Student: The target is a pseudouridine synthase from Myxococcota, possibly just one domain of it, and the binder is an 83-residue minibinder. The sequences are:
Target: MGEVGAQESAGLAGRAEAEHGEVEVHDDLVHDEQGRPFIEFELEVGSGSEGHRLDRFLSLRFTRLSRNRVHKMLAAGGVRCRSSGRVLRKNSLRVRTGQVLVIRRPAPVEPPVVLDYSVLHRDEQVLVLDKPANLPVHPSARYHRNTLTALMRRRLGPGHGWEMAHRLDRETSGVIVFGRRGGSGPALKGSFFRREVDKHYLALCSGRFEGARTIDIPLGPARGSQILIKVGRRELDDGGQRAQTAVEVVAGGEFRGQPISLVSCRPRTGRTHQIRVHMALIGHPLIGDKLYATSEQEFLDVVERGQPVAELEARLGLWRHALHARSLTLPHPQTGERVCFTAPWPAELGEILALPGDPPGG
Starting binder: MKYERIDLLLDLFGVDIQTMLEMLLSNEELIENYMRLAKISKEDFEDYLEDLEEIYEVSDDMDEEEKEEIIEAIEELKERLKK

This is the structural model for those sequences.
Amino acid sequence: MGEVGAQESAGLAGRAEAEHGEVEVHDDLVHDEQGRPFIEFELEVGSGSEGHRLDRFLSLRFTRLSRNRVHKMLAAGGVRCRSSGRVLRKNSLRVRTGQVLVIRRPAPVEPPVVLDYSVLHRDEQVLVLDKPANLPVHPSARYHRNTLTALMRRRLGPGHGWEMAHRLDRETSGVIVFGRRGGSGPALKGSFFRREVDKHYLALCSGRFEGARTIDIPLGPARGSQILIKVGRRELDDGGQRAQTAVEVVAGGEFRGQPISLVSCRPRTGRTHQIRVHMALIGHPLIGDKLYATSEQEFLDVVERGQPVAELEARLGLWRHALHARSLTLPHPQTGERVCFTAPWPAELGEILALPGDPPGG
Amino acid sequence: MKYERIDLLLDLFGVDIQTMLEMLLSNEELIENYMRLAKISKEDFEDYLEDLEEIYEVSDDMDEEEKEEIIEAIEELKERLKK
Repeated sequence: MGEVGAQESAGLAGRAEAEHGEVEVHDDLVHDEQGRPFIEFELEVGSGSEGHRLDRFLSLRFTRLSRNRVHKMLAAGGVRCRSSGRVLRKNSLRVRTGQVLVIRRPAPVEPPVVLDYSVLHRDEQVLVLDKPANLPVHPSARYHRNTLTALMRRRLGPGHGWEMAHRLDRETSGVIVFGRRGGSGPALKGSFFRREVDKHYLALCSGRFEGARTIDIPLGPARGSQILIKVGRRELDDGGQRAQTAVEVVAGGEFRGQPISLVSCRPRTGRTHQIRVHMALIGHPLIGDKLYATSEQEFLDVVERGQPVAELEARLGLWRHALHARSLTLPHPQTGERVCFTAPWPAELGEILALPGDPPGG
Repeated sequence: MKYERIDLLLDLFGVDIQTMLEMLLSNEELIENYMRLAKISKEDFEDYLEDLEEIYEVSDDMDEEEKEEIIEAIEELKERLKK
């Protein structure tokens, strides 16, 4: 009952093949007798908390929640004793060492995502995944369970010890790298910071892009826009940051009667939306880009006038921006050798324009 | 819900929440622009941020360092709204 109806074109965006049926999934989503979904996790009472009031124990554990919010959580039945199953509503109840409390929150229906990933590589110090488009990395107000981190916890178990070295936008697919917490994680993050990682993206852009070009345009918050969250050209002496992207054509094609190009993009810097903005600034916005391939008025019509996002997607012809993190080449944190991890060209983008050299039918 | 527009803006922008918070903190005009587009008062935005903070406080899906960074960004944004 928590499953959202397939209101979007589920055949492309929401398809999860039967590979899930072979993997043991650790799901923290539970349902009550009416089928309502909840998210739960456990807290064990340590010896340092023996005999504390329940409300104090929770306040010490959740230092950012006000006393009033803790009391509301208890009153709403959000805490129970694991061993007895009894809901604990009384603020002054005394906790005992070894007690395990189950914290429960309502889990509202989340927007559908592609709730899956493939493993491209795993060794003792490095985990590399192929993230699909339409899968946010971290929780937000709308996405609690429908995230990469939540899915990893379910598949790998709590305490799996992998930490992210970099992030991808929700609609960007491809290679994402993890290291060990307290081990290779800091080294991998350091490699990204020091620009020791060669990043290779593939994108579909509008128009005929020819040859090779290096885009060297500083970026920052767009000036003169009613939509200040957009990134745009911003000069270095005006708060902009250096941004450089090398672009080269791979193939040409057609989409909905208009010329398009498959391009190889190699960012030399890592600014927010860099490839998307750079390509738009030179007149070749990415196919499906809701922010940079649309007019300001089209965006405002969705946000301010309530036009459905589906109408915008129908006009663009694609539900995602066509950007794929094709490969990363970086020093392996254990061996020091440079290794390259590659994610296959996504099927939904291949249907628009195939990657030369990839097998047909894939 | 009164937060529908905030959530829609996040979806359309498409970055993770940490990136969005960092952008809001870097530019006072962006905070005001965001509230205008979302048609939300300072008080309601503070309530939204507290709800978001609760999500991260009780979540065990994230690295503790990343969780703490997001919570610190939320707290700083709340302080700026009190001006």
What does the binder sit on?

Tutor: Pseudouridine synthases modify uridines in RNA, and this one offers a surface rich in arginine: R61, R64, R69, R153, R167, R170 and R181. Beside these lies a greasy area built from target residues L228, I229, F299, V302 and V303. In the starting model, binder helix 1 covers much of the greasy area, while acidic residues in helix 4 and the loop after it face arginines. All of this, structures and binding effects alike, is computational prediction, not laboratory measurement. Each variant is compared with the parent sequence, and replaces it only by scoring above it.

Student: Take N27->V, in a loop, with E29->K in helix 3. What happens?

Tutor: The pair scores below the parent sequence. N27 has no steady target contact, whereas V27 packs against target P221. Residue 29 stays at the edge of target L228, as glutamate or as lysine. The listed contacts don't explain the predicted loss, and the two substitutions can't be separated.

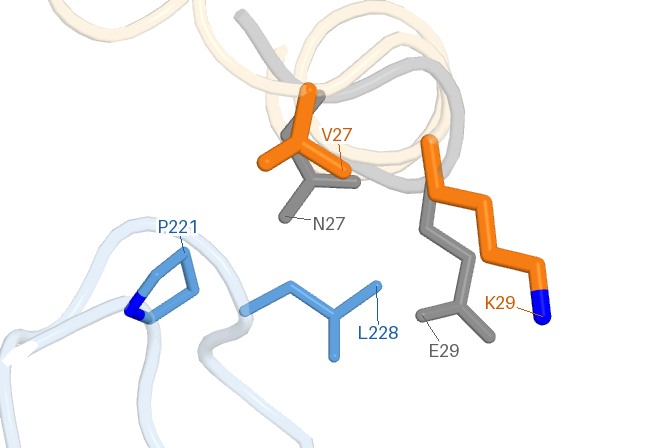
Close-up of N27->V and E29->K near target residues P221 and L228, with the old side chains gray, the new ones orange and the target's residues blue. Only one of the repeated predictions is pictured each time, with dashes for its possible hydrogen bonds; the description keeps to bonds found in a majority of the models.

Student: In helix 1, what about L9->P with L12->N?

Tutor: A large predicted loss. In the parent sequence, L9 packs on target F299 and V303, and L12 on F299. With P9 and N12, the model no longer places either residue reliably. Proline tends to break helices and asparagine is a poor match for a greasy surface, so either could be responsible.

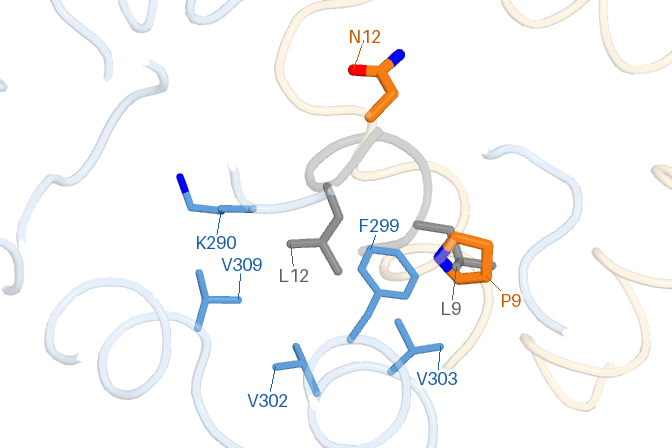
L9->P and L12->N, laid onto the earlier design's pose, near target residues F299, V302 and V303.

Student: And L12->Q in helix 1, together with M23->I in helix 2?

Tutor: This variant is predicted to be deleterious. Q12 still lies on target F299 and I23 still touches target I229, as the original residues do, but binder L8 loses V302 and L30 loses I229. A polar glutamine probably suits the greasy patch less well than leucine, though M23->I may share the blame.

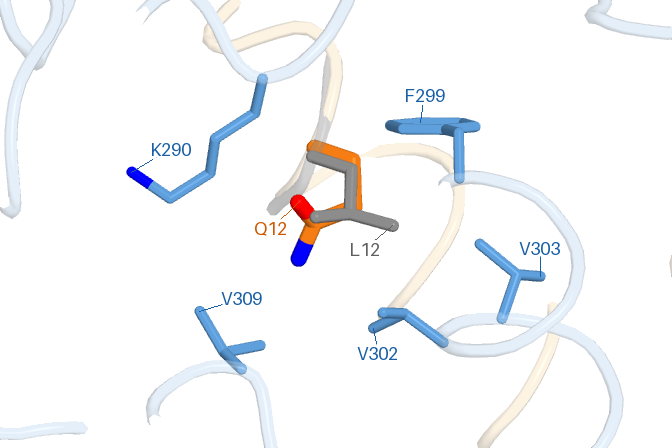
L12->Q near target residues K290, F299, V302, V303 and V309.

Student: Next, E66->K in helix 5, which reverses a charge.

Tutor: It is predicted to be neutral. E66 only grazes target H138 and M164. K66 packs on H138 but comes close to R167, another positive charge. Perhaps the added packing offsets the repulsion.

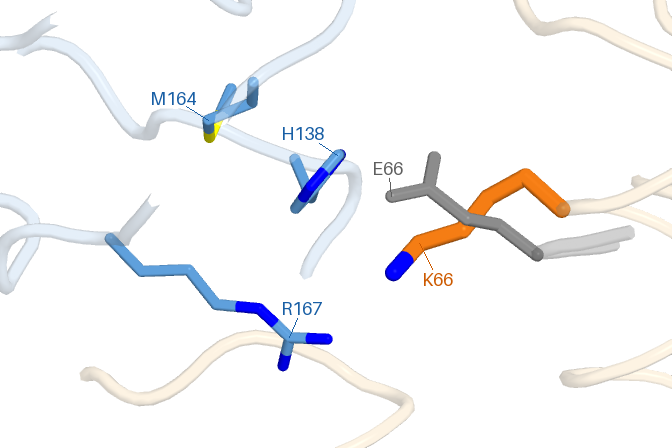
E66->K near target residues H138, M164 and R167.

Student: What does N33->I do in helix 3?

Tutor: It makes almost no difference to the score. The N33 side chain hydrogen-bonds to the backbone of target Q226 and L228 and also packs on L228. I33 keeps the packing and gives up the hydrogen bonds, so greasy contact may be compensating for lost polar contact.

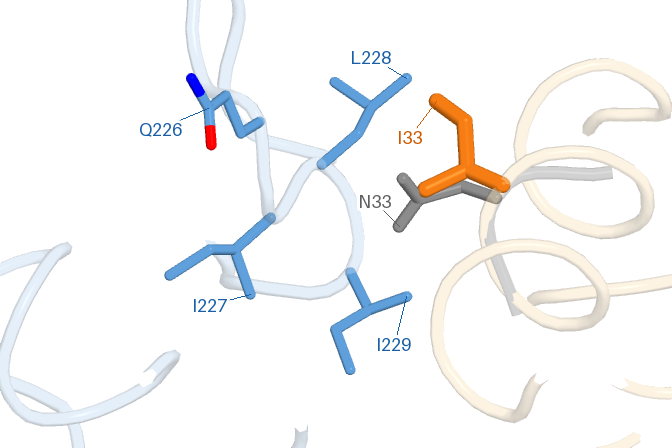
N33->I near target residues Q226, I227, L228 and I229.

Student: Now two loop positions together: G14->H and D63->A.

Tutor: The combination scores below the parent sequence. G14 shares a backbone-to-backbone hydrogen bond with target R170; H14 hydrogen-bonds to R170 and packs on E171. D63 forms a salt bridge with target R181 despite sitting near the acidic E163, and A63 touches nothing steadily. Binder D60 also loses its salt bridge with R153. Fewer acid-arginine pairs could explain the loss, but G14->H isn't cleared.

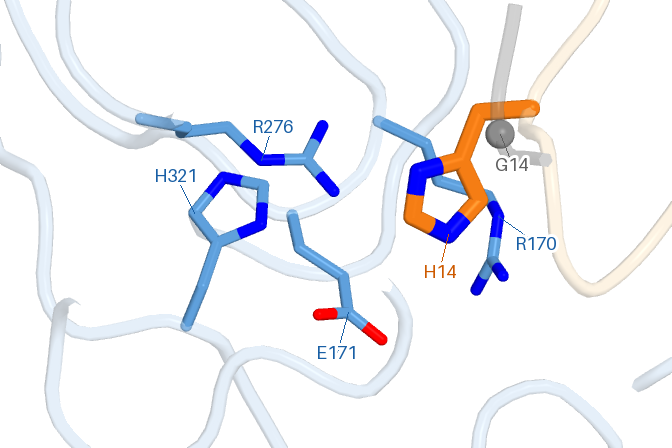
G14->H near target residues R170, E171, R276 and H321.

Student: Would I55->V, in helix 4, matter?

Tutor: Hardly; it is predicted to be harmless. I55 packs on target A141, while V55 packs on H144 instead. The two side chains are similarly greasy and close in size, which fits the small effect.

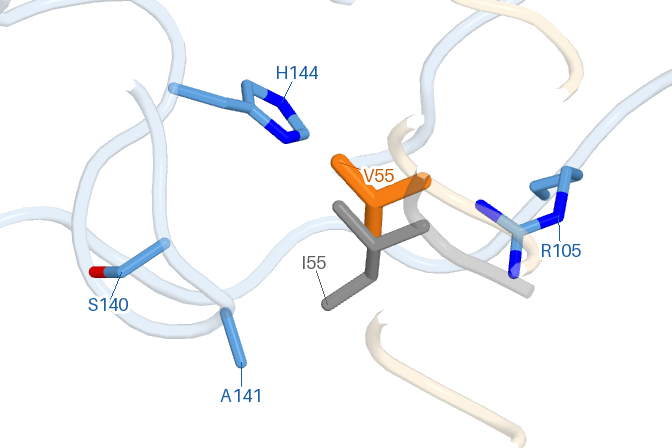
I55->V near target residues R105, S140, A141 and H144.

Student: Then V15->T, in the loop after helix 1?

Tutor: That one scores above the parent sequence, so T15 is carried forward. V15 packs on target H273; T15 hydrogen-bonds to target D169. A small polar side chain plausibly suits an acidic neighbor better than valine does. The gain comes even though D11 and F13 each lose a backbone hydrogen bond to the target.

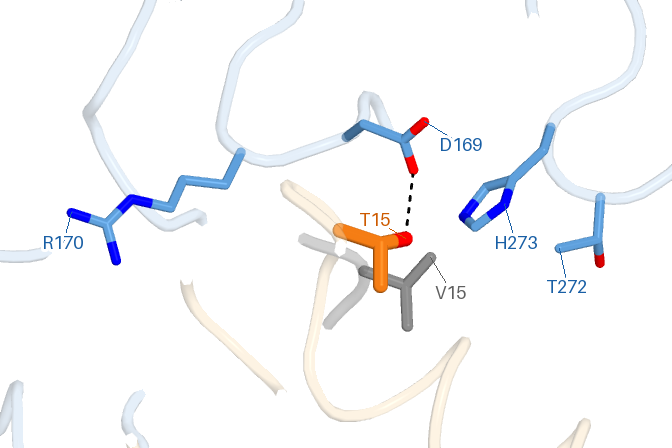
V15->T near target residues D169, R170, T272 and H273.

Student: With T15 in place, how about D7->Q and L10->M in helix 1, plus Y48->H in helix 4?

Tutor: A predicted loss. Q7 still packs on target R142, as D7 does, but without the negative charge. M10 packs on A141, which L10 doesn't, whereas H48 gives up Y48's contact with A141. Binder F13 also loses its packing on I227 and F299. Removing an acid beside R142 may hurt, but three substitutions moved together.

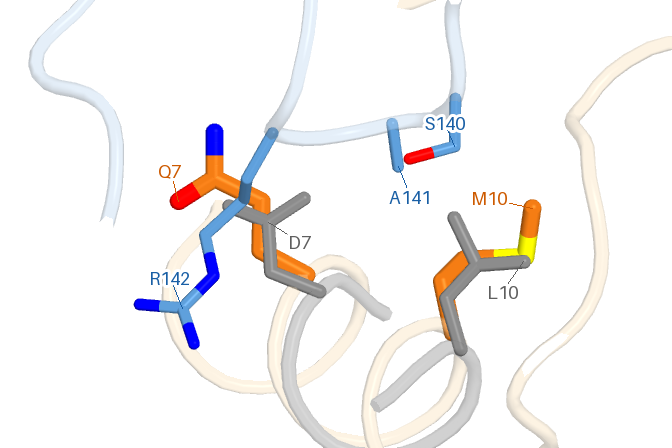
D7->Q and L10->M near target residues S140, A141 and R142.

Student: What about I71->M in helix 5?

Tutor: It scores level with the parent sequence. Both I71 and M71 pack on target R64, and trading one greasy side chain for another appears to change little here.

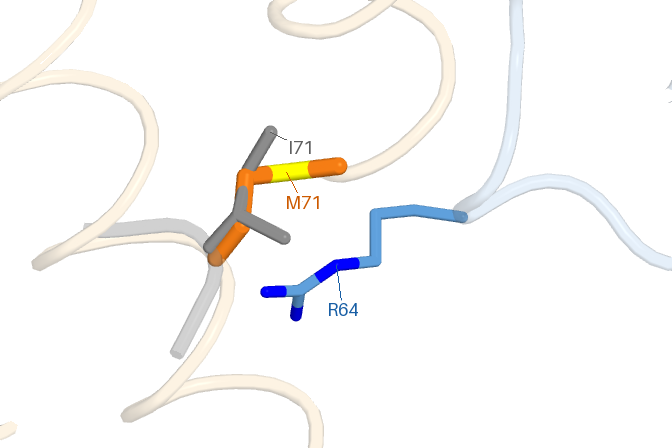
I71->M near target residue R64.

Student: Back to position 33, with N33->L in helix 3, and E64->L and I70->A in helix 5.

Tutor: This trio is predicted to be strongly harmful. L33 keeps the packing on target L228 but loses N33's hydrogen bonds to the backbone. Residue 64 has no steady contact either way, and A70 loses I70's packing on H138. Binder D63 also loses its salt bridge with R181. Since N33->I was neutral alone, in the earlier parent, the lost hydrogen bonds are a doubtful culprit, and the contacts don't account for so large a drop.

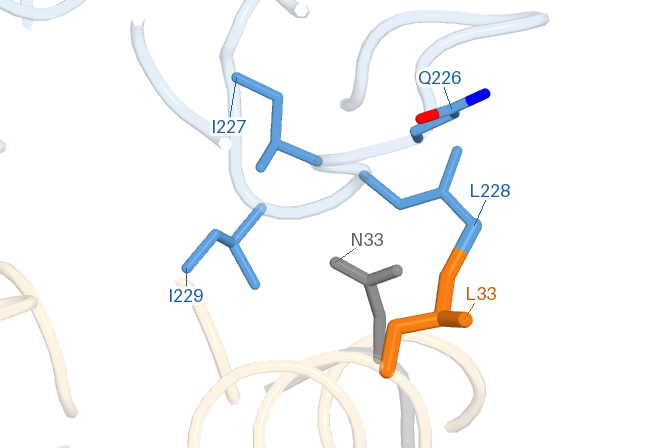
N33->L near target residues Q226, I227, L228 and I229.

Student: Consider D51->S in helix 4 with E66->L in helix 5.

Tutor: The pair scores below the parent sequence. D51 forms a salt bridge with target R69, which S51 barely reaches, although binder D47 picks up a salt bridge to the same arginine. L66 packs on H138 and M164, which E66 only grazes. Losing a negative charge beside R69 may outweigh the new greasy contact.

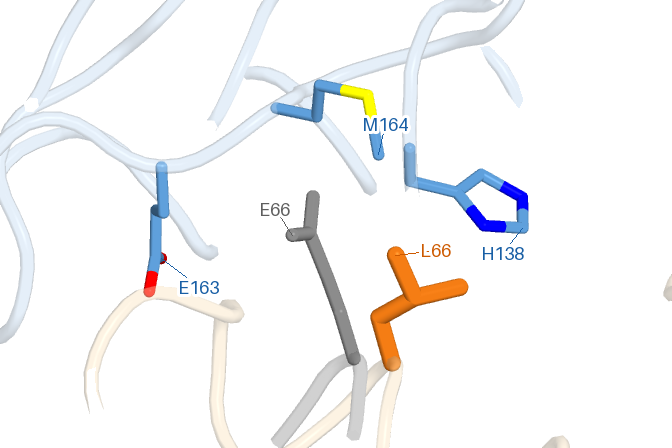
E66->L near target residues H138, E163 and M164.

Student: And three milder swaps: N33->D in helix 3, K39->R in a loop and E50->D in helix 4?

Tutor: Together they are predicted to be neutral. The D33 side chain hydrogen-bonds to the backbone of target L228 and I229 and still packs on L228, much as N33 does. R39 keeps K39's hydrogen bond to the backbone of E304. D50 touches R69 but loses E50's salt bridge, perhaps because it is shorter. Most of the chemistry is preserved, in line with the result.

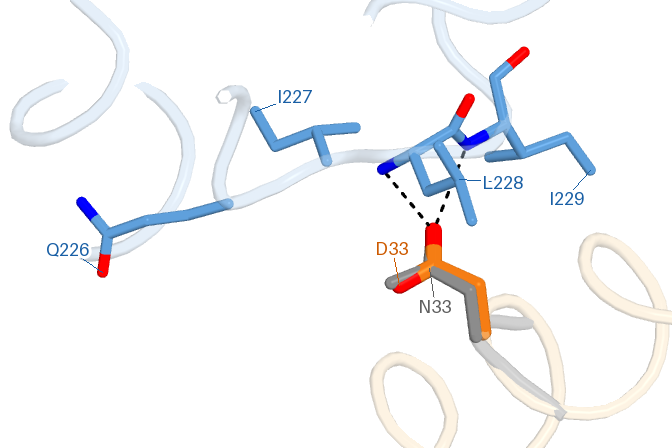
N33->D near target residues Q226, I227, L228 and I229.

Student: Suppose D7->N in helix 1, E57->D in helix 4 and D63->E in the following loop are combined.

Tutor: The result is a predicted loss. N7 still packs on target R142, but uncharged. E57 packs on F62, R64 and L65 and hydrogen-bonds to the backbone of T63 and R64; D57 keeps only F62 and T63. E63 retains the salt bridge with R181. The shorter reach of D57 is one likely cause, the missing charge at position 7 another.

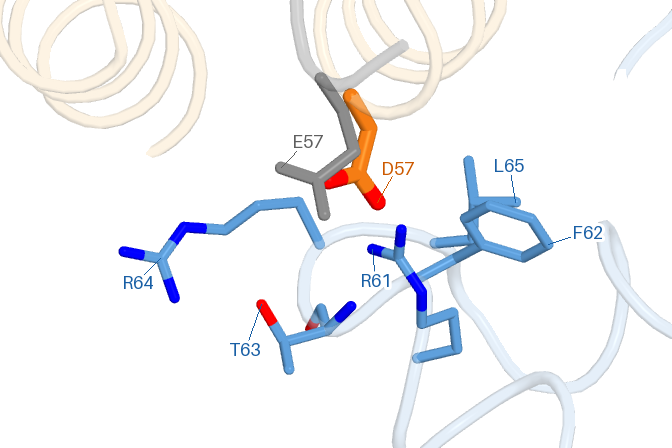
E57->D near target residues R61, F62, T63, R64 and L65.

Student: What of D11->Y in helix 1 with V58->M in helix 4?

Tutor: The double variant is predicted to be beneficial and becomes the parent sequence. D11 forms salt bridges with target R142 and R170 and a hydrogen bond to Y143. Y11 gives those up, packs on R170, K290 and V309, and hydrogen-bonds to E313. V58 touches F62, while M58 reaches F41, F62, M73 and R105. Larger side chains covering more surface may explain the gain, though neither has been tested alone.

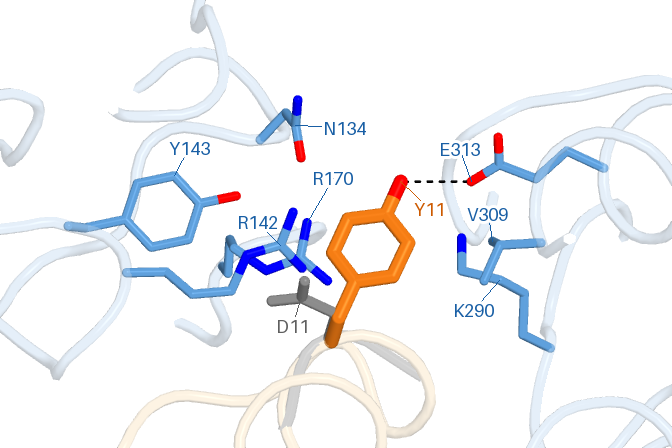
D11->Y near target residues R142, Y143, R170, K290, V309 and E313.

Student: On that parent, what do N27->E, D60->E and D61->S do, all in loops?

Tutor: They score above it, and all three are kept. N27 has no steady contact; E27 packs on target P221 and forms a salt bridge with R234. D60 barely meets R153, whereas E60 packs on F41 and R153 and forms a salt bridge with R61. S61 gives up D61's salt bridge with R153 but still packs on it, along with T149 and A150. The two new acid-arginine pairs probably help, though the shares can't be divided.

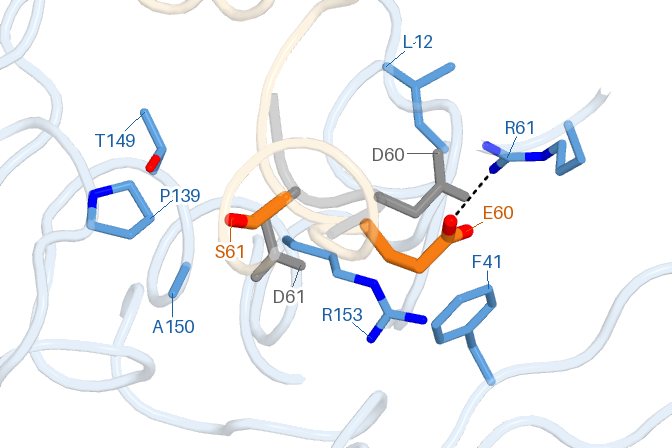
D60->E and D61->S near target residues F41, R61, T149, A150 and R153.

Student: So which sequence ends up best?

Tutor: The last variant, carrying D11->Y, V15->T, N27->E, V58->M, D60->E and D61->S. It is predicted to be a large improvement on the start, with a confidently modelled interface.
Final binder: MKYERIDLLLYLFGTDIQTMLEMLLSEEELIENYMRLAKISKEDFEDYLEDLEEIYEMSESMDEEEKEEIIEAIEELKERLKK

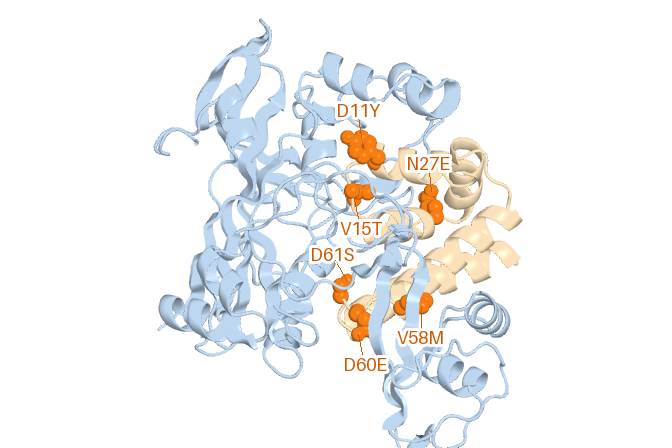
The whole final complex, with the target pale blue, the binder pale orange and the side chains that differ from the start shown as orange spheres.

Student: What, then, does this target want from a binder?

Tutor: The predictions favor a greasy helix 1, with L8, L9 and L12 against target F299, V302 and V303. Both polar replacements at 12 lost, though each had a partner, and proline at 9 is best avoided. Nearby, they favor a broad aromatic at 11 and a small polar residue at 15, beside D169.

Around the arginines they favor acids: E50, D51 and E54 near R69, E57 by R64, E60 by R61, D63 by R181 and E27 by R234. D7 also looks worth keeping beside R142, since both uncharged replacements sat in losing sets. Reach seems to matter at 57 and 60, where glutamate appears in the better-scoring version each time. But an acid isn't sacred everywhere: positions 11 and 61 lost theirs in winning combinations. Position 58 favors a long, greasy methionine.

Some sites are forgiving. Position 33 accepts isoleucine, or aspartate alongside two mild swaps, while 55 and 71 tolerate a similar greasy residue. E66 can become lysine without predicted harm. The main things to avoid are polar side chains on the greasy patch and the casual removal of acids that face arginines.